The starting design was an 81-residue helical minibinder against the bacterial transcription termination/antitermination protein NusG.

Target sequence: MAESKSKSDVAKRPVRAWYVLRAISGKEAKVKEVLDAAIRNTDLGKYVFQVLIPTEKVLTVRNGKKVIKEKNLYAGYVFVEAILVGEVIHELRNTTNVIDFLSVKDRGTNVPEPLRQSEVTRMLGTLDQMVDETADGANDYIVGESVKVNFGPFTGFTGEIEEVDRERKKLKVMVKIFGRKTPLELENSQVERV

Starting binder: STLYDKYKDRFTSEDRRDLRKILYYLYDRYEKGLPLIDKLEKKFGIKSLSDMIQILVNFFKATFSSLEQFEEEAKEFRANQ

The predicted pose of the binder on its target:
């Protein structure tokens, strides 16, 4: 005997994945604090499992002294592992100091984009590693290299290096802005390897 | 001297407001900035998006004292749309 069900009752299983929240720069730790508390104290914890701010410990020299700094690997971003149902999306968007999800456009609506598995593996594999910057470590970018922009309103754009001016320490990065490939002149400090 | 320096003294208050809006839309990756870019390009005879982006970069540097300030304003702008 077949059971009668309407098609509206057949739900796709929500997928647990990693997503990126865009946060006000410098407020990433505050966002994590608020979300960690909400996970412990509310029903958000049924759908949001982890909140991470990937950092590395960097040995550097300031005023002739060696110091250890924690460098935020993805400034302005907070990573969440979640099952994104509508209420969860709304609550995360409305968290203080959260700007929005990192999203893609789907049918005219911005939709949170899950990280690919390779991106997750890289992000998790770099947590808490020590990097020694006391060596002569200028970033030596080359033409054709893929980079992510970390500068002002262009933060989060990706592109390929078209030119390297080592004398002026400038890069020309070809990014897609409003559907057009546009060269963006940046400094080495304003980009990250992807 | 930058390309922005060529135009900065000719920008009206409306032009500066439009430049801010373009930066907010660009930050959110919304295409709503395109009509404003076209408007300013026509008004000032700017021939390419690359030149406009160069102007926007320097306008950002001249207008905002920190990325935090900009991001708070961008969030507020989006909330009021």
């Amino acid at each position: 005997m077949a059971e009668s069900k309407s098609k509206s009752d057949v739900a796709k299983r929500p997928v647990r994945a990693w997503y990126v929240l865009r946060a006000i720069s410098g407020k990433e730790a505050k966002v994590k604090e608020v979300l960690d508390a909400a996970i412990r104290n509310t029903d958000l914890g049924k759908y949001v499992f982890q909140v991470l701010i990937p950092t590395e410990k960097v040995l550097t020299v300031r005023n002739g002294k060696k110091v250890i700094k924690e460098k935020n690997l993805y400034a302005g971003y907070v990573f969440v592992e979640a099952i994104l149902v509508g209420e969860v999306i709304h609550e995360l968007r409305n968290t203080t100091n959260v700007i929005d999800f990192l999203s893609v456009k789907d049918r005219g609506t911005n939709v949170p984009e899950p990280l690919r598995q390779s991106e997750v593996t890289r992000m998790l594999g770099t947590l808490d590693q020590m990097v020694d910057e006391t060596a002569d470590g200028a970033n030596d970018y080359i033409v054709g290299e893929s980079v992510k922009v970390n500068f002002g309103p262009f933060t989060g754009f990706t592109g390929e290096i078209e030119e390297v001016d080592r004398e002026r320490k400038k890069l020309k990065v070809m990014v897609k802005i409003f559907g057009r490939k546009t060269p963006l002149e940046l400094e080495n400090s304003q980009v990250e390897r992807v | 001297s930058t390309l922005y320096d060529k135009y900065k003294d000719r920008f009206t208050s409306e032009d500066r407001r439009d430049l801010r809006k373009i930066l907010y839309y660009l930050y959110d990756r919304y295409e709503k900035g395109l009509p404003l870019i076209d408007k300013l390009e026509k008004k000032f005879g700017i021939k390419s998006l690359s030149d406009m982006i160069q102007i926007l970069v320097n306008f950002f540097k001249a207008t905002f004292s920190s990325l935090e300030q900009f991001e708070e304003e961008a969030k507020e702008f989006r909330a009021n749309q």

In the starting model, binder residues including Leu23, Leu26, Ile37, Ile53, Val57, Phe60 and Phe70 covered a nonpolar target patch formed by Phe151, Pro153, Phe154, Phe157, Ile177 and Phe178. The binder's last helix also reached a second target surface around Ile24, Ser25 and Ile99. All structures and binding outcomes here were computed, and none was measured. Each design was built on and compared with the incumbent, the best design so far.

## Design 1: p.Glu71Leu

Grafting p.Glu71Leu onto the incumbent left its predicted grip about the same. Glutamate had hydrogen-bonded to target Ser25 and rested against Ile24 and Ile99. Leucine kept no steady contact, suggesting that those interactions contributed little.

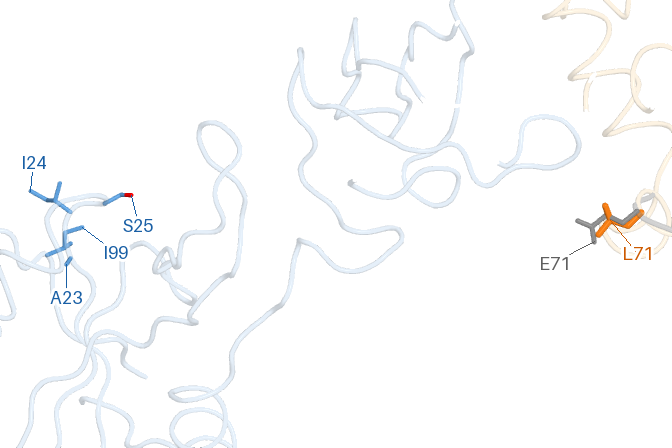
p.Glu71Leu near target Ile24, Ser25 and Ile99, with the old side chain gray, the new one orange and target residues blue. Dashes in these pictures mark polar contacts in a single prediction; the discussion ignores those that don't recur across predictions.

## Design 2: p.Phe60Leu

Relative to the incumbent, p.Phe60Leu weakened the modelled association. Phenylalanine had covered target Phe151, Gly152 and Pro153, whereas the leucine variant could not be placed reliably. This loop probably favored a broad aromatic face over a smaller aliphatic group.

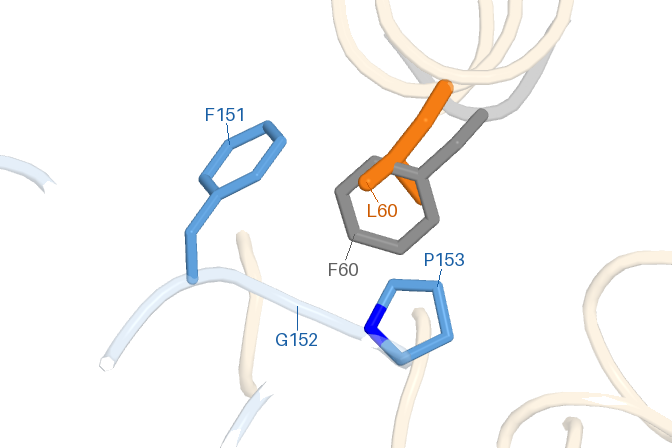
p.Phe60Leu beside target Phe151, Gly152 and Pro153.

## Design 3: p.Ile37Glu

The computed verdict on p.Ile37Glu was an impaired binder. Isoleucine had leaned on target Phe178, and with glutamate no dependable pose emerged. A charge that prefers water was presumably a poor partner for that ring.

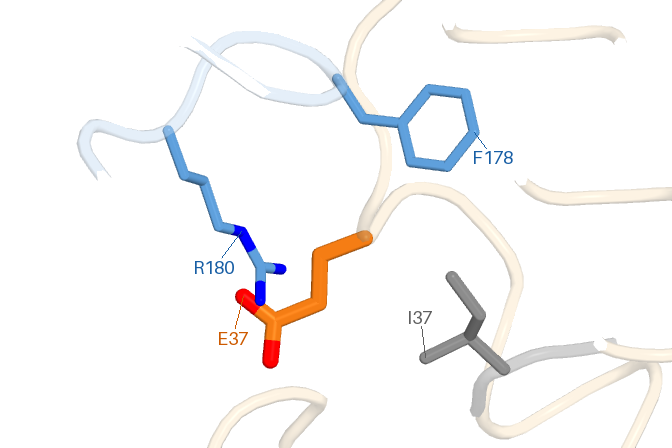
p.Ile37Glu laid onto the earlier pose, near target Phe178 and Arg180.

## Design 4: p.Leu67Asp

For p.Leu67Asp, the predicted outcome was a gain of affinity. Leucine had touched target Ser25 and Gly152. Aspartate instead hydrogen-bonded to the Gly152 backbone, and binder Phe70 gained contact with the same glycine. Glycine leaves its backbone accessible, which may have suited a short polar partner. This design became the incumbent.

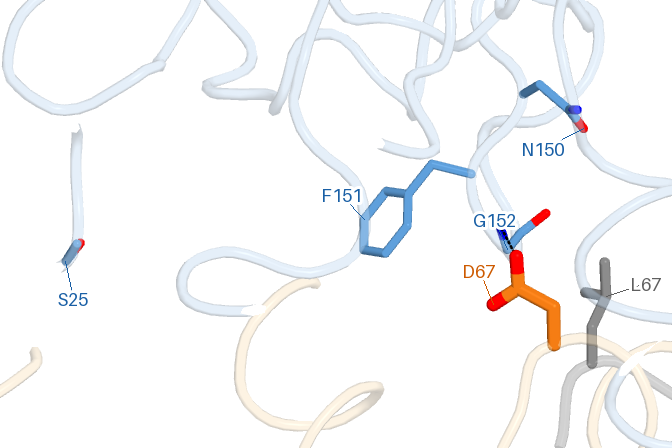
p.Leu67Asp with target Ser25, Asn150, Phe151 and Gly152.

## Design 5: p.Phe70Ile

With p.Phe70Ile, the binder was predicted to be poorer than the incumbent. The ring had lain against target Gly152 and Pro153, but isoleucine made no lasting contact, probably for lack of reach.

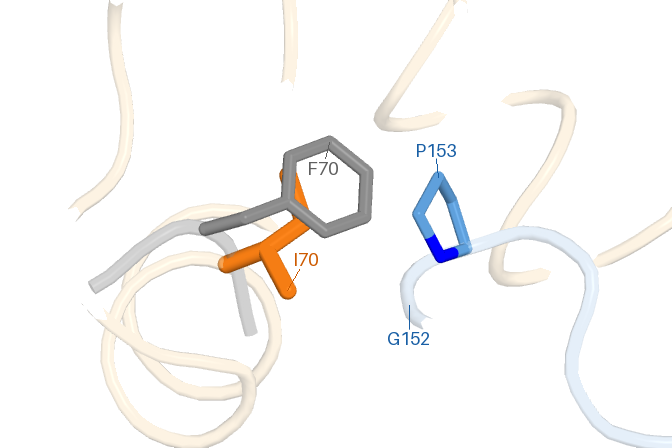
p.Phe70Ile beside target Gly152 and Pro153.

## Design 6: p.Leu26Ile

Grafting p.Leu26Ile onto the incumbent greatly improved its predicted grip. Leucine had contacted target Phe154 and Phe178, and isoleucine kept both while adding Phe157. Branching nearer the backbone may have fitted this aromatic cluster better, although leucine had also reached Phe157 in the starting model. The mutation was carried forward.

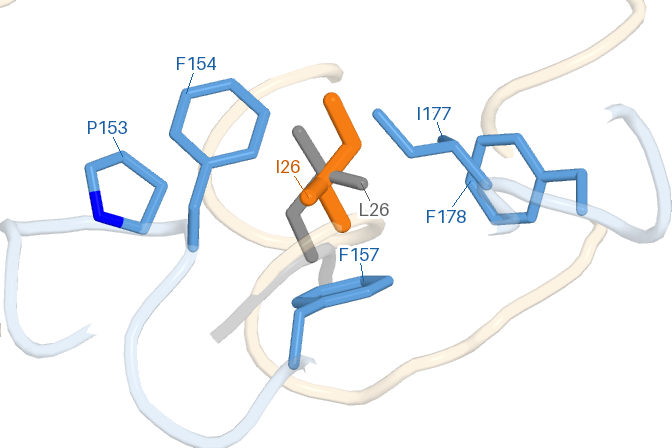
p.Leu26Ile among target Phe154, Phe157 and Phe178.

## Design 7: p.Phe60Glu

Relative to the incumbent, p.Phe60Glu sharply weakened the computed association. Glutamate still touched target Phe151 and Pro153 but lost Gly152. A new salt bridge to target Arg62, and contact between binder Ser50 and target Pro183, did not compensate. As with leucine, the missing ring seemed the likely cause.

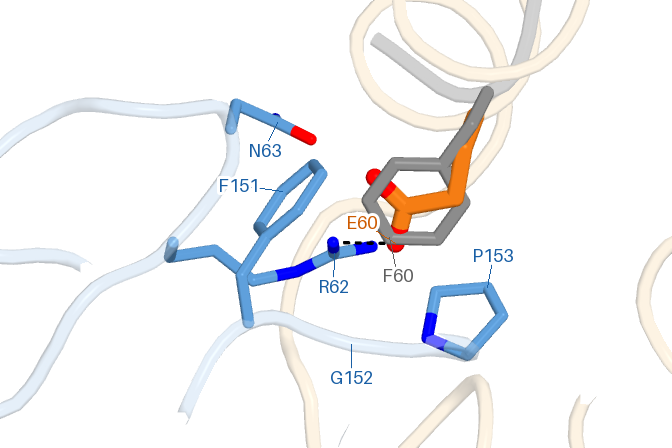
p.Phe60Glu with target Arg62, Phe151, Gly152 and Pro153.

## Design 8: p.Ser50Glu

The p.Ser50Glu variant was modelled as a roughly equivalent binder. Serine had only grazed target Thr182 and Pro183, while glutamate rested on Pro183 and formed a salt bridge with target Lys172. The cost of shedding water may have offset the pairing, and the mutation was not kept.

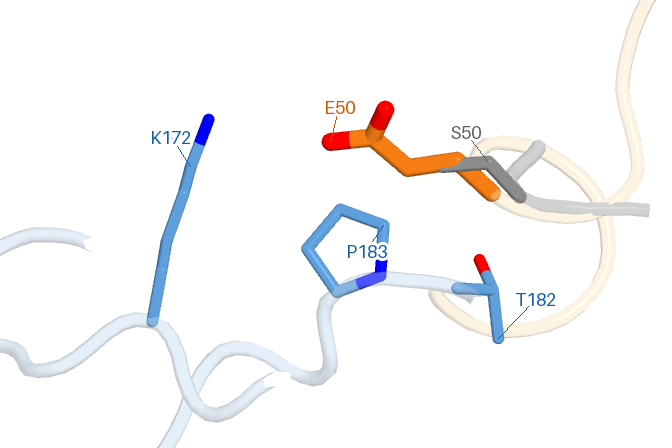
p.Ser50Glu near target Lys172, Thr182 and Pro183.

## Design 9: p.Leu49Phe

The prediction for p.Leu49Phe was a gain of affinity. In the incumbent, leucine had reached only target Arg180. Phenylalanine spanned Ile177, Arg180 and Thr182, and binder Ser50 gained a hydrogen bond to that threonine. The larger ring plausibly covered these target strands more fully. This design became the incumbent.

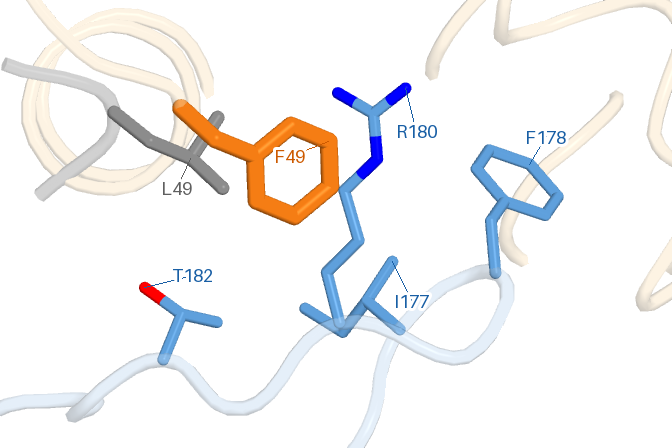
p.Leu49Phe against target Ile177, Arg180 and Thr182.

## Design 10: p.Glu72Ile

With p.Glu72Ile, predicted binding was on par with the incumbent. Glutamate had lacked a steady partner, whereas isoleucine met target Val20, Tyr74, Tyr77, Phe79 and Leu102. Binder Ser66 also engaged target Leu73, and binder Asp67 settled against target Gly152. The added contacts did not explain the flat result, and the incumbent stayed.

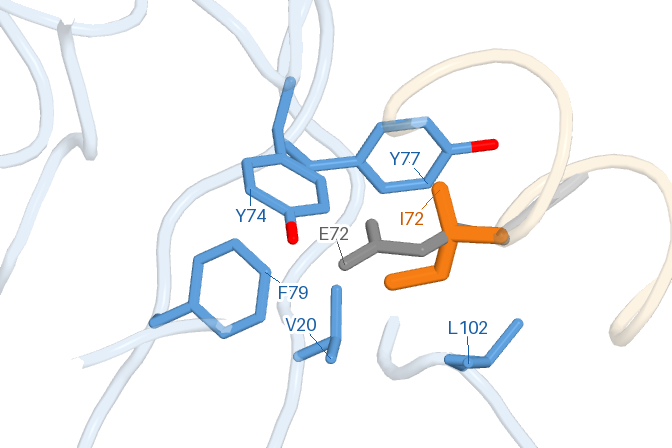
p.Glu72Ile near target Val20, Tyr74, Tyr77, Phe79 and Leu102, with the old binder laid onto the new pose.

## Design 11: p.Leu23Phe

Adding p.Leu23Phe to the incumbent severely loosened its predicted grip. Both side chains touched target Pro153, so the contacts offered no explanation. Crowding by the bulkier ring was one possibility.

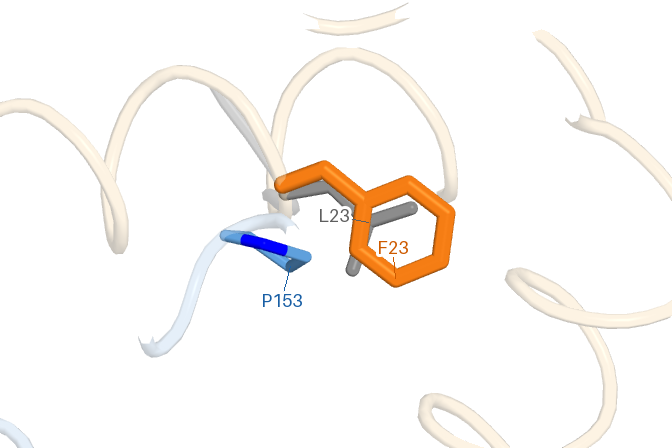
p.Leu23Phe beside target Pro153.

## Design 12: p.Glu71Ala

Relative to the incumbent, p.Glu71Ala did not appreciably alter the modelled association. Neither residue held a steady target contact. Together with the earlier leucine variant, this suggested a tolerant position.

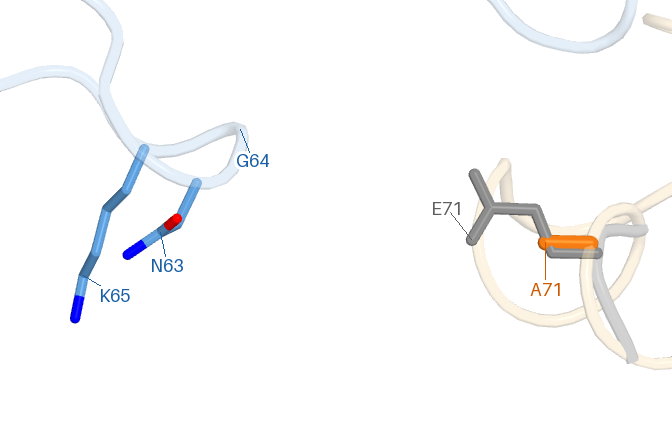
p.Glu71Ala with target Asn63, Gly64 and Lys65.

## Design 13: p.Phe49Gln

The computed verdict on p.Phe49Gln was an impaired binder. Glutamine hydrogen-bonded to target Arg180, Thr182 and the Ile177 backbone, but of the ring's packing it retained only that against Arg180. Binder Ser50 lost its bond to target Thr182 and touched Pro183 instead. Nonpolar coverage apparently mattered more here than added hydrogen bonds.

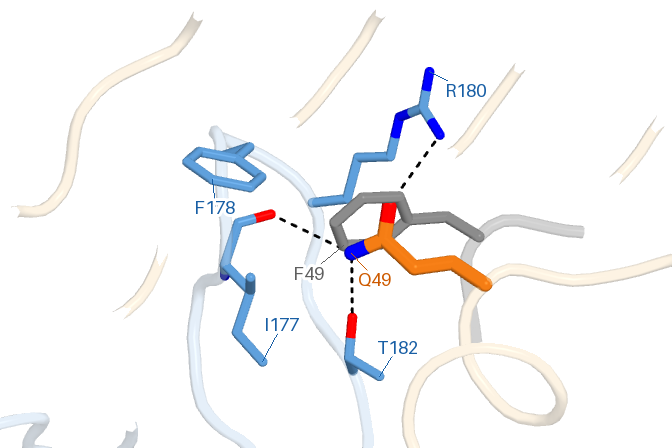
p.Phe49Gln against target Ile177, Arg180 and Thr182.

## Design 14: p.Val57Ala

For p.Val57Ala, the prediction was essentially no change in affinity. Valine had touched target Phe151 and Phe154, and alanine kept only Phe154. Neighboring binder residues may have covered Phe151 well enough. Valine was retained.

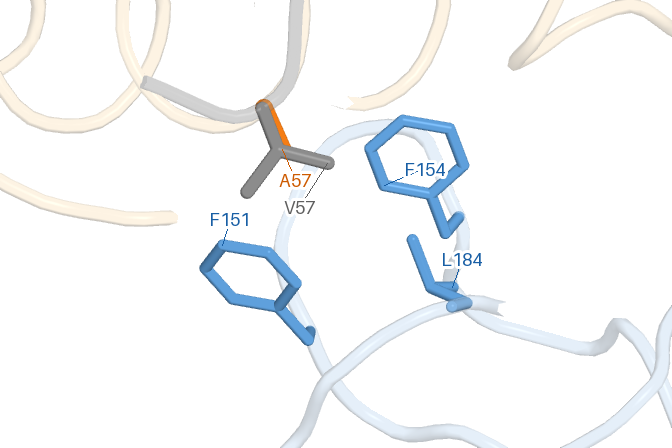
p.Val57Ala near target Phe151, Phe154 and Leu184.

## Design 15: p.Ile26Asp

With p.Ile26Asp, the binder was predicted to be far poorer than the incumbent. Isoleucine had by then nestled among target Pro153, Phe154, Phe157, Ile177 and Phe178. The aspartate variant gave no trustworthy placement, consistent with the cost of burying a charge in a nonpolar pocket.

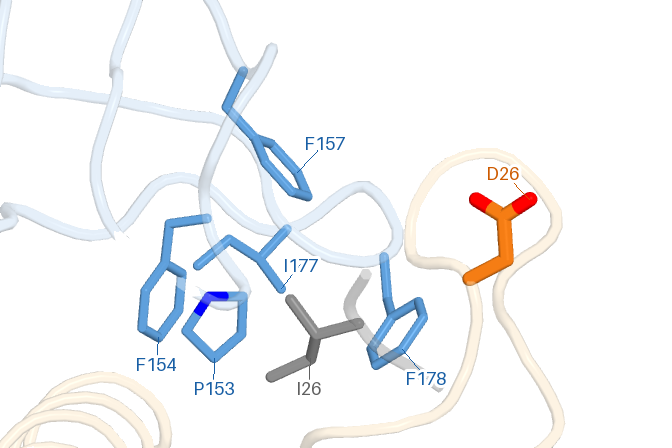
p.Ile26Asp laid onto the earlier pose, among target Pro153, Phe154, Phe157, Ile177 and Phe178.

## Design 16: p.Ile53Val

Grafting p.Ile53Val onto the incumbent left its predicted grip much as it was. Valine preserved the contacts with target Phe154, Ile177 and Thr182, so the extra carbon seemed dispensable. Isoleucine stayed.

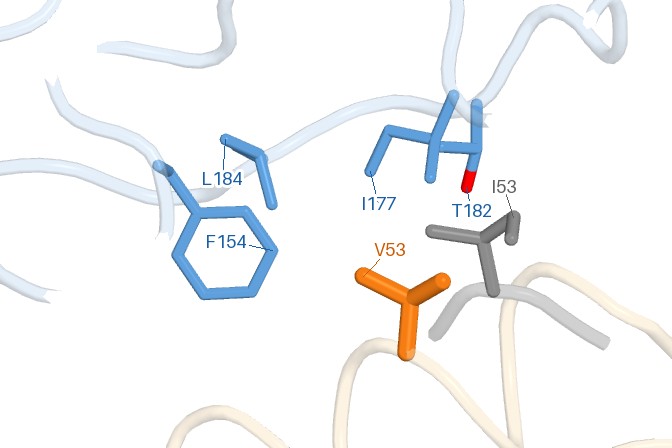
p.Ile53Val beside target Phe154, Ile177 and Thr182.

## Design 17: p.Glu68Trp

Relative to the incumbent, p.Glu68Trp made no clear difference to the computed association. Glutamate had merely brushed target Lys65, and tryptophan found no consistent partner, probably because the position lay outside the main interface.

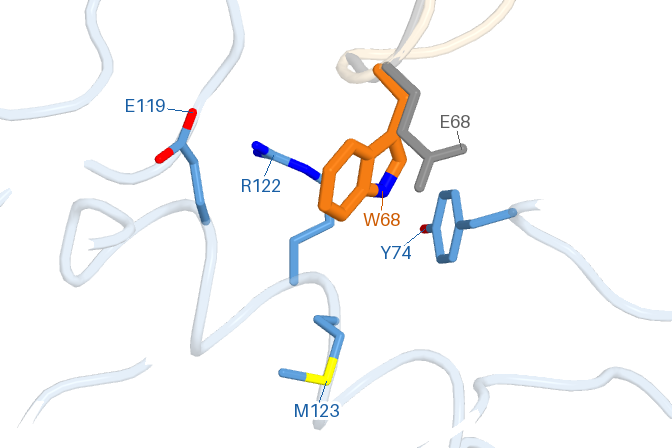
p.Glu68Trp with target Tyr74, Glu119, Arg122 and Met123, the old binder laid onto the new pose.

## The final design

The best design carried p.Leu26Ile, p.Leu49Phe and p.Leu67Asp. Its interface was confidently modelled, and it was predicted to bind far better than the start.

Final binder: STLYDKYKDRFTSEDRRDLRKILYYIYDRYEKGLPLIDKLEKKFGIKSFSDMIQILVNFFKATFSSDEQFEEEAKEFRANQ

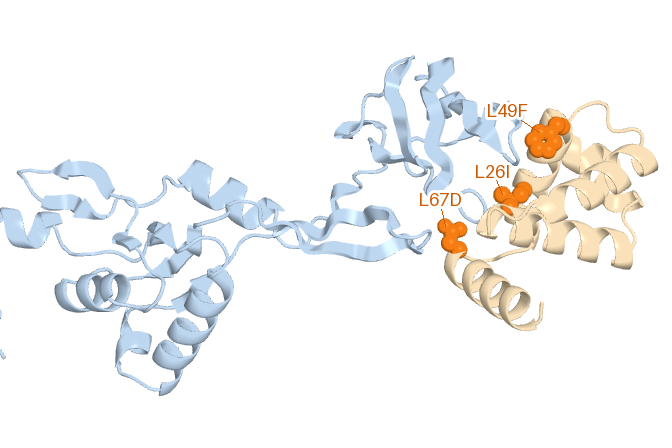
The final complex, with the target pale blue, the binder pale orange and side chains that differ from the start as orange spheres.

The predictions favored a binder that closely covered the target's Phe151 to Phe157 stretch and the neighboring Ile177 to Thr182 segment. The initial contacts around target Ile24 and Ile99 were absent from the final model. On the binder, the preferred residues were isoleucine at 26 within the target's aromatic cluster, phenylalanines at 60 and 70 over its Gly152 and Pro153, and phenylalanine at 49 across its strands. Leu23 and Ile37 supplied further nonpolar contact, and Asp67 added a hydrogen bond to the target backbone.

Binder positions 53 and 57 tolerated smaller nonpolar residues, while the mutations tried at 50, 68, 71 and 72 brought no predicted benefit. The predictions disfavored acidic residues at 26, 37 and 60, loss of the rings at 49, 60 and 70, and a bulky ring at 23. New salt bridges or hydrogen bonds did not make up for lost aromatic packing.